# Antibody variants against an MgtE domain-containing protein from Oscillibacter

A glutamine stands out at this site, with all three heavy-chain loops of the starting antibody converging on it. It belongs to a largely helical surface of the target, a magnesium transporter MgtE intracellular domain-containing protein from Oscillibacter. Every structure and binding effect described here comes from prediction, and none has been measured.

Target sequence: MDDKTRQTINQLNQDPATVQRLLTSQDGRRLVEMMTQANGGAAMQQAAMSAMRGDSARITQMINQLMQSPEGAALVERINQATQK

Starting antibody Fv: VH: EVQLVESGGDLVKPGGSLKLSCAASGFTFSSDEMSWVRQTPDKRLEWVATIYDDGNTKYYPDTVKGRFTISRDNAKNTLYLQMSSLKSEDTAMYYCTRNPDTSRSTPEVYGYWGQGTSVTVSS VL: NIMMTQSPSSLAVSAGEKVTMNCKSSQSENPFEDYFAIHAWYQQKPGQSPKLLIYWYSIRASGVPDRFTGSGSGTDFTLTISSVQTEDLAVYYCHQDEFKSRWTFGGGTKLEIK

Co-folded model of the target and the binder:
Amino acid sequence: MDDKTRQTINQLNQDPATVQRLLTSQDGRRLVEMMTQANGGAAMQQAAMSAMRGDSARITQMINQLMQSPEGAALVERINQATQK
Amino acid sequence: EVQLVESGGDLVKPGGSLKLSCAASGFTFSSDEMSWVRQTPDKRLEWVATIYDDGNTKYYPDTVKGRFTISRDNAKNTLYLQMSSLKSEDTAMYYCTRNPDTSRSTPEVYGYWGQGTSVTVSS
Amino acid sequence: NIMMTQSPSSLAVSAGEKVTMNCKSSQSENPFEDYFAIHAWYQQKPGQSPKLLIYWYSIRASGVPDRFTGSGSGTDFTLTISSVQTEDLAVYYCHQDEFKSRWTFGGGTKLEIK
């Protein structure tokens, strides 16, 4: 995972309004859909519930796996750029 | 100013086909998620289709899936809805709308709807 | 399928009165979709297309007067008009934008001014 992506995750953990804005964006919805297709709905639900309890390790792992594909890496890069001020 | 102008509505027979257009101006059309929403004669609003900025990601409710195709031409700033196998329950005013985009788009363009184009499916 | 129950279906009030209308959505089979849904309110005046009033439960769209207030969380949300004006004659629709861009509208509340 590159430093820009780690920086974005840290920013999102500190800013719930930006998380909500991201999750309603086209790229945010693309991310959730790709992760759901790759991991299954049940795994995404468990990961999302863990993140809401403060444990983002599972979501981070899923993002790292997604970034192994060219499509996933490009998507995460667009999200990193959109979350920077 | 933001403008969305729908066209192509007509009277058609059941089983027929029709293509709607929506001309967009006053914003960066190629960056925006666009949708079609219809208002039936009883005034209910029903979502019909959504397309993302790149033209490749599309969503439909089960009521129109397989019969309707949303598309866009970003060079012409135009949104389309191809309708086939039309049924009487497809009778409605069809609106195109610019969807919310979370990049903090200006609120006055957020959720903006066109004037609509009327489709009647009747024997 | 998500269902939206909007109440009341109609009401008539005098100018200056306070009006409250409500929407309740059913829970989805995938609970995390409920956390990520966006709720909005639209106003449709006679002969016009719908216009956005409120999004993200409580944020007024540009140009919407302060008398319009949205509130709520999860599956329950409310539109309040603190002092109704004659130009507020319209049908009001609640709206939910879900994960995967599934949109659901309430059946509408017709507001009449006596």

Numbering runs sequentially along each chain and follows no antibody scheme. The glutamine is target Gln26. Nearby, target Arg30 forms salt bridges with heavy-chain Asp53 and Asp54, and target Arg29 pairs with light-chain Asp97. Light-chain aromatic residues cover target Leu23, Val32, Met44 and Met52. Each design is compared with the baseline, the best sequence so far, which at first is the starting antibody.

## 1. Heavy-chain Tyr52 and light-chain Phe36

With glutamate in place of heavy-chain Tyr52 and tyrosine in place of light-chain Phe36, predicted affinity is far lower. In the baseline, the heavy-chain ring rests against target Gln26 and Arg30, and the light-chain ring against target Leu23. The variant cannot be placed reliably on the target, so its contacts are unknown. Losing an aromatic surface could be costly, as could adding a hydroxyl beside a leucine, and this pairing does not separate the two.

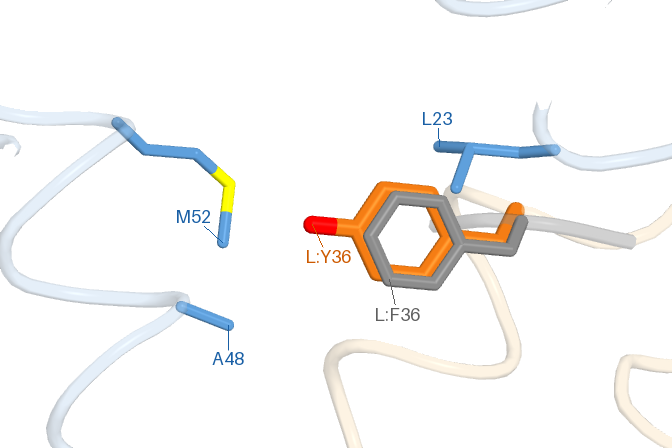
Tyrosine in place of light-chain Phe36, with the old side chain gray, the new one orange, and target Leu23, Ala48 and Met52 blue. In every panel, a dashed line is a polar contact in that particular model; the discussion ignores those that don't recur across predictions.

## 2. Heavy-chain Arg104

Isoleucine in place of heavy-chain Arg104 underperforms in silico. The arginine, in CDR-H3, only grazes target Arg21. Removing a positive charge near another might seem helpful, but the variant has no dependable binding geometry, and the old contact does not explain the loss.

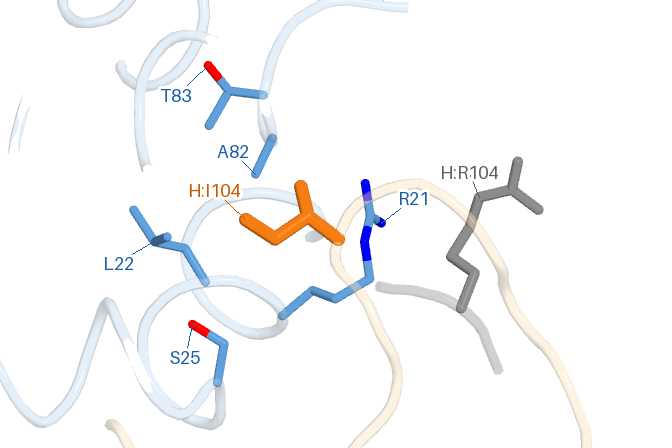
Isoleucine in place of heavy-chain Arg104, with target Arg21, Leu22, Ser25 and Ala82.

## 3. Light-chain Phe99

Tyrosine in place of light-chain Phe99 leaves predicted affinity about the same. The CDR-L3 ring still lies against target Val32 and now also meets target Arg29. Elsewhere, heavy-chain Asp101 gains contact with target Ser25, while heavy-chain Thr102 stops packing against target Arg21 and light-chain Phe32 leaves target Gln45. The hydroxyl appears tolerated without net benefit, and phenylalanine stays.

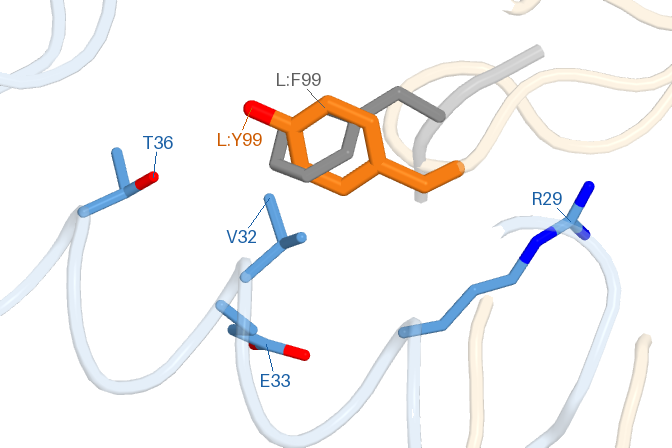
Tyrosine in place of light-chain Phe99, with target Arg29, Val32, Glu33 and Thr36.

## 4. Heavy-chain Pro107

A design with glycine in place of heavy-chain Pro107 is expected to be a weaker binder. The proline has no persistent contact with the target, and the variant's placement is uncertain. Proline restricts the backbone whereas glycine frees it, so the effect may come through the shape or mobility of CDR-H3 in this sequence. The starting antibody remains the baseline.

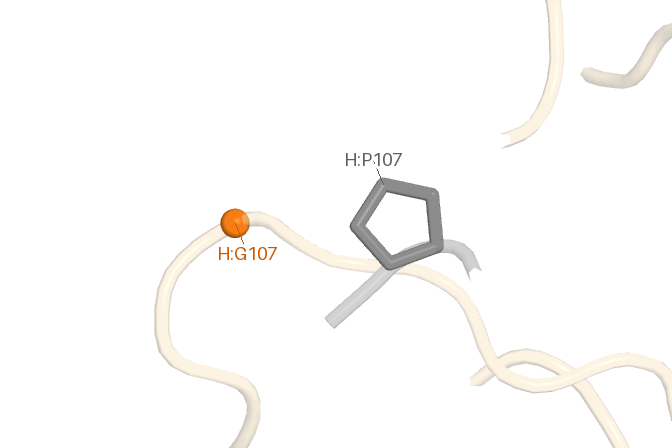
Glycine in place of heavy-chain Pro107, with no target residue near enough to be drawn.

## 5. Heavy-chain Thr102 and light-chain Trp56

Isoleucine in place of heavy-chain Thr102, together with tyrosine in place of light-chain Trp56, lowers predicted affinity. The threonine hydrogen-bonds to the target backbone at Arg21 and Ser25, and the tryptophan leans on target Arg21. Isoleucine is bulkier than threonine and has no hydroxyl, while tyrosine offers a smaller ring than tryptophan. Without a trustworthy model of the new complex, neither replacement can be singled out, and both are dropped.

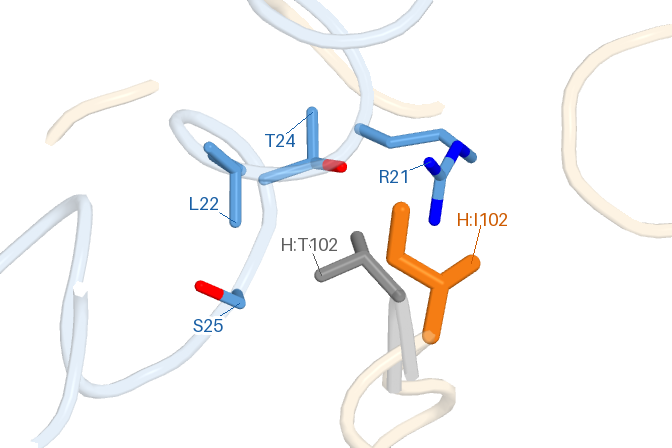
Isoleucine in place of heavy-chain Thr102, with target Arg21, Leu22, Thr24 and Ser25.

## 6. Heavy-chain Glu33 and Pro107

This design puts tryptophan in place of heavy-chain Glu33 and glycine in place of heavy-chain Pro107, and it outperforms the baseline in silico. The CDR-H1 glutamate touches only target Gln26. Tryptophan spans target Gln26 and Arg30 and adds a backbone hydrogen bond to the glutamine. A broad indole ring is well suited to lying against such long, flat-ended side chains.

Heavy-chain Tyr52 shifts from target Gln26 to target Glu33, where it packs and hydrogen-bonds, and heavy-chain Asp53 lets go of the glutamine. The new glycine merely brushes target Arg21. Since glycine alone is unfavorable in design 4, the tryptophan probably drives the gain, though the two may cooperate. Both enter the baseline.

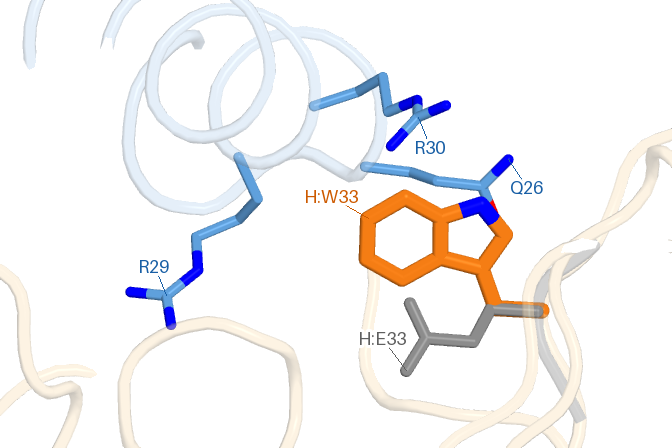
Tryptophan in place of heavy-chain Glu33, with target Gln26, Arg29 and Arg30.

## 7. Heavy-chain Arg104 and light-chain Phe32

With isoleucine in place of heavy-chain Arg104 and leucine in place of light-chain Phe32, predicted affinity is higher. In the current baseline, the arginine forms a salt bridge with target Asp27 but also sits near the like charge of target Arg78. Isoleucine instead nestles against target Leu22, Ser25 and Ala82, and both its backbone and that of heavy-chain Ser105 hydrogen-bond to target Arg21. The light-chain leucine keeps the ring's contacts with target Thr36 and Gln45.

The same isoleucine is unfavorable in design 2, so any benefit depends on context. Perhaps the replacements from design 6 let CDR-H3 settle onto this partly nonpolar patch, although the leucine's share is not isolated here. Both replacements are carried forward.

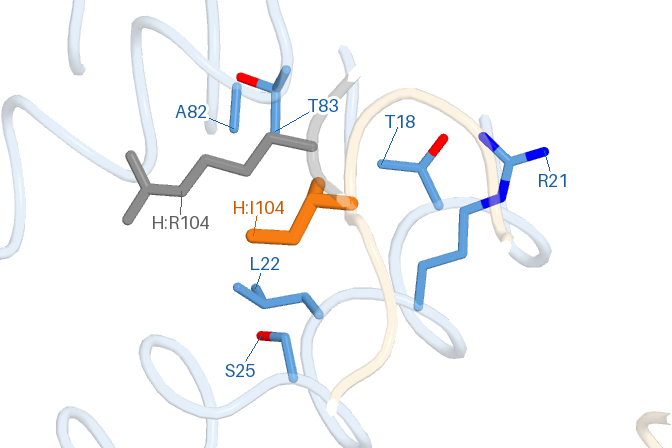
Isoleucine in place of heavy-chain Arg104, with target Thr18, Arg21, Leu22, Ser25 and Ala82.

## 8. Light-chain Trp56

Asparagine in place of light-chain Trp56 is expected to give a stronger binder. The CDR-L2 tryptophan contacts target Gln20 and Thr24, whereas asparagine touches only the threonine. Target Glu33 gains a hydrogen bond from heavy-chain Tyr59 and loses one from the backbone of light-chain Lys100, and light-chain Tyr55 moves off target Thr24. A small polar side chain may suit this polar spot better than a bulky ring, letting the rest of the interface adjust. Asparagine joins the baseline.

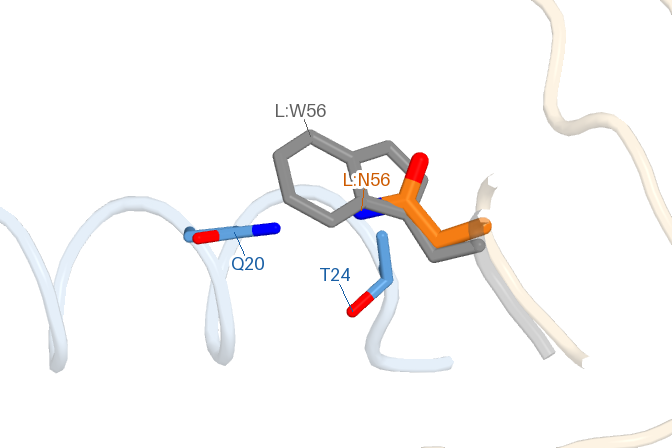
Asparagine in place of light-chain Trp56, with target Gln20 and Thr24.

## 9. Heavy-chain Ser31 and light-chain Tyr35

Leucine in place of heavy-chain Ser31, with phenylalanine in place of light-chain Tyr35, roughly matches the baseline in silico. Heavy-chain position 31 bonds to target Gln26 through its backbone, which leucine can do too. The phenylalanine stays on target Met52 and also reaches target Ala48, suggesting that this nonpolar patch has little need for the hydroxyl. A salt bridge appears between heavy-chain Asp54 and target Arg30 without any overall gain, and neither replacement is kept.

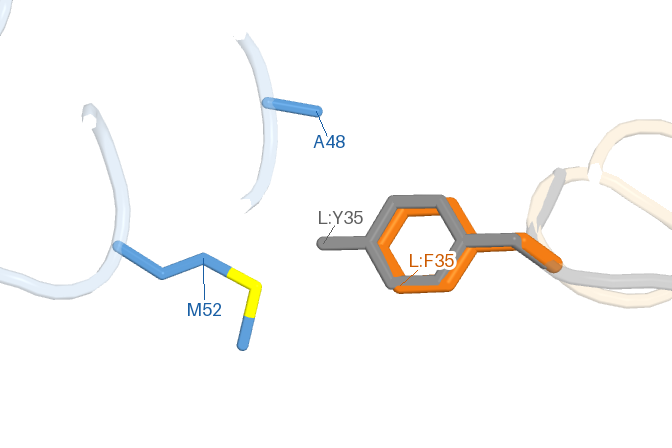
Phenylalanine in place of light-chain Tyr35, with target Ala48 and Met52.

## 10. Heavy-chain Tyr52 and light-chain Asn56

Carrying alanine in place of heavy-chain Tyr52 and aspartate in place of light-chain Asn56, this design underperforms by a wide margin in silico. The tyrosine packs against target Arg30 and Glu33 and hydrogen-bonds to the latter, while alanine makes no lasting contact. Heavy-chain Ser31 also loses its bond to target Gln26, and heavy-chain Trp33 comes off target Arg29. The aspartate retains contact with target Thr24, so the missing ring is the likelier cause, though the new charge may contribute. The baseline is unchanged.

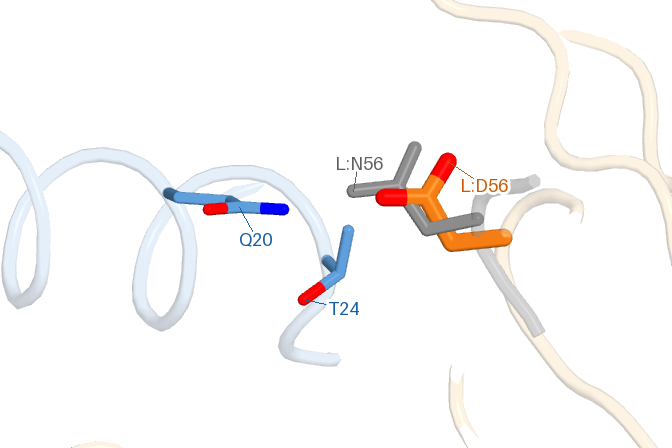
Aspartate in place of light-chain Asn56, with target Gln20 and Thr24.

## 11. Heavy-chain Asp54 and light-chain Phe99

Leucine in place of heavy-chain Asp54 and valine in place of light-chain Phe99 make little difference to predicted affinity. The aspartate only skims target Arg30 in this baseline, and leucine finds no steady partner. Valine preserves packing with target Val32 and Glu33 but falls short of target Thr36. A full aromatic ring seems dispensable here, though neither replacement is adopted.

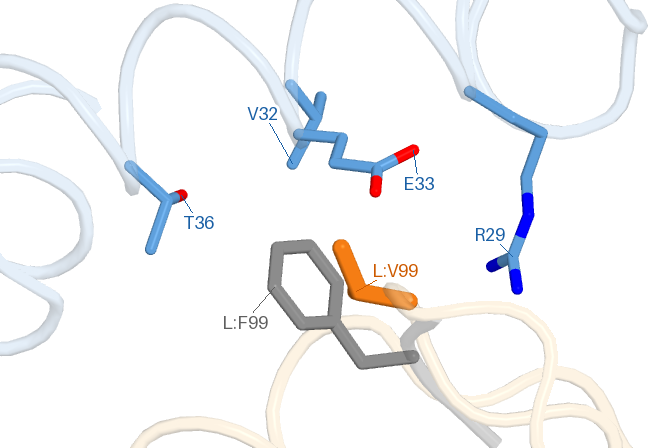
Valine in place of light-chain Phe99, with target Arg29, Val32, Glu33 and Thr36.

## 12. Heavy-chain Ser31 and Asp32

With histidine in place of heavy-chain Ser31 and leucine in place of heavy-chain Asp32, the antibody is expected to bind about as well as the baseline. Histidine maintains the backbone hydrogen bond to target Gln26, and leucine, like the aspartate, hardly reaches that glutamine. Side-chain identity appears to matter little at these CDR-H1 positions, and the baseline stands.

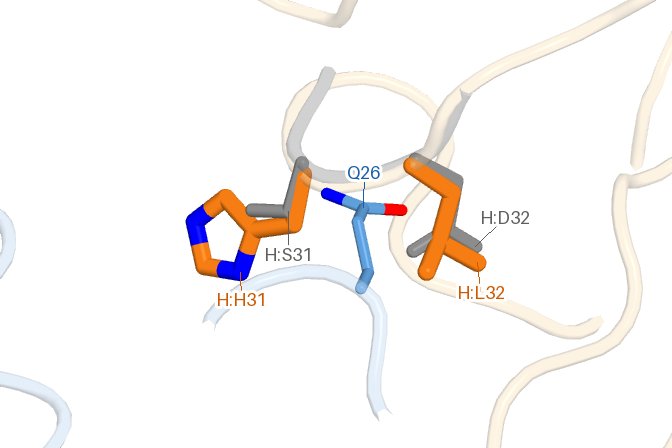
Histidine in place of heavy-chain Ser31 and leucine in place of heavy-chain Asp32, with target Gln26.

## 13. Heavy-chain Thr102 and light-chain Leu32

Valine in place of heavy-chain Thr102, combined with phenylalanine in place of light-chain Leu32, performs on a par with the baseline in silico. Valine gives up the threonine's hydrogen bonds to target Thr24 but packs against target Thr24 and Ser25. New polar contacts may compensate, linking heavy-chain Asp53 to target Arg78 and heavy-chain Asp54 and Thr57 to target Arg30.

The restored phenylalanine covers target Thr36, Met44 and Gln45 as leucine does, missing only target Gly41. This hints that the isoleucine matters more than the leucine in design 7. Neither replacement is retained.

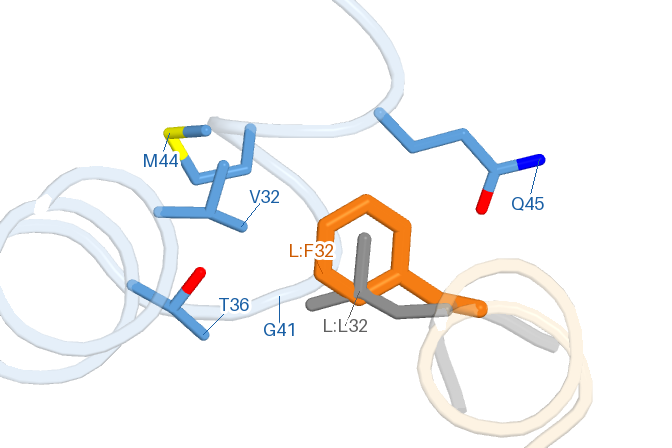
Phenylalanine in place of light-chain Leu32, with target Thr36, Gly41, Met44 and Gln45.

## 14. Heavy-chain Tyr52 and Thr106

Aspartate in place of heavy-chain Tyr52 and glutamate in place of heavy-chain Thr106 give a much lower predicted affinity. The aspartate forms a salt bridge with target Arg30, but the tyrosine's packing and hydrogen bond with target Glu33 disappear. As in design 10, heavy-chain Ser31 and Trp33 lose contacts with target Gln26 and Arg29, respectively. Heavy-chain position 106 has only glancing contact with target Arg21 before and after. The glutamate cannot be cleared of blame, but a salt bridge appears to be a poor substitute for the ring. Both replacements are set aside.

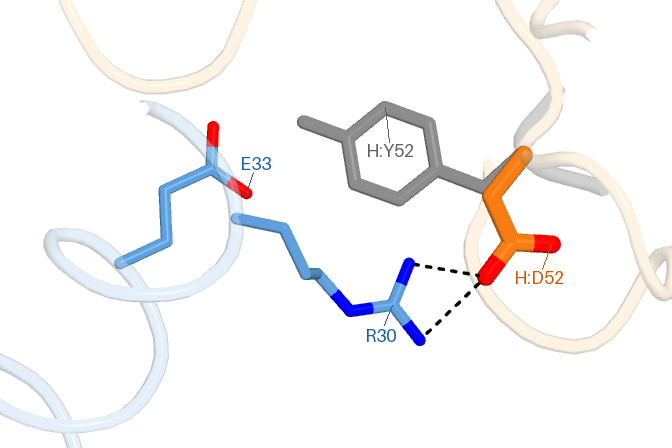
Aspartate in place of heavy-chain Tyr52, with target Arg30 and Glu33.

## 15. Heavy-chain Thr102

On its own, valine in place of heavy-chain Thr102 leaves predicted affinity essentially level. Valine has nearly the shape of threonine, and it keeps the packing against target Arg21 and Thr24 while adding target Ser25. The threonine's hydrogen bonds to target Thr24 vanish, but light-chain Tyr55 now bonds to that residue's backbone, and heavy-chain Asp54 and Thr57 again engage target Arg30. Fit may matter more here than the hydroxyl. Threonine stays.

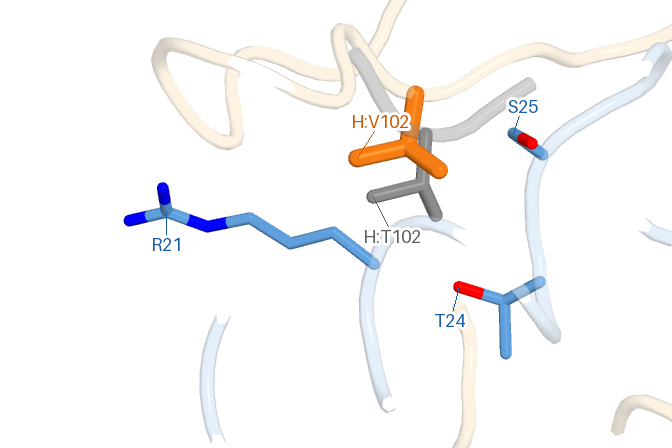
Valine in place of heavy-chain Thr102, with target Arg21, Thr24 and Ser25.

## What the predictions favor

The best overall is design 8, which is expected to be a far stronger binder than the starting antibody. It carries heavy-chain Trp33, Ile104 and Gly107 with light-chain Leu32 and Asn56, and its interface is predicted with confidence.

Final antibody Fv: VH: EVQLVESGGDLVKPGGSLKLSCAASGFTFSSDWMSWVRQTPDKRLEWVATIYDDGNTKYYPDTVKGRFTISRDNAKNTLYLQMSSLKSEDTAMYYCTRNPDTSISTGEVYGYWGQGTSVTVSS VL: NIMMTQSPSSLAVSAGEKVTMNCKSSQSENPLEDYFAIHAWYQQKPGQSPKLLIYNYSIRASGVPDRFTGSGSGTDFTLTISSVQTEDLAVYYCHQDEFKSRWTFGGGTKLEIK

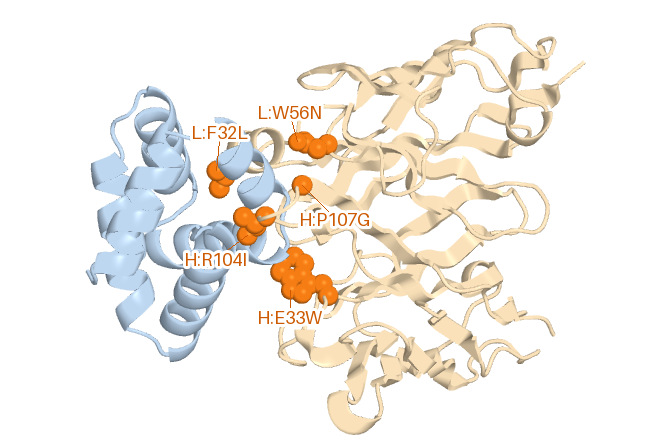
The whole final complex, with the target pale blue, the antibody pale orange and the side chains that differ from the start as orange spheres.

The predictions favor aromatic side chains against the target helix bearing Gln26, Arg29, Arg30 and Glu33. Heavy-chain Trp33 covers the glutamine and both arginines, heavy-chain Tyr52 and Tyr59 hydrogen-bond to the glutamate, and light-chain Asp97 pairs with target Arg29. In CDR-H3, they favor a compact threonine or valine at heavy-chain position 102 and a nonpolar isoleucine at heavy-chain position 104, facing target Leu22 and Ala82. On the light chain, asparagine is preferred to tryptophan at position 56, while positions 32, 35 and 99 each accept more than one hydrophobic or aromatic side chain. Heavy-chain positions 31, 32 and 54 also appear permissive.

The predictions argue most strongly against a small or acidic residue at heavy-chain position 52: every design lacking that tyrosine fares far worse, although each also carries a second replacement. They also disfavor adding heavy-chain Ile104 or Gly107 alone to the starting antibody, since these appear in improved designs only alongside heavy-chain Trp33.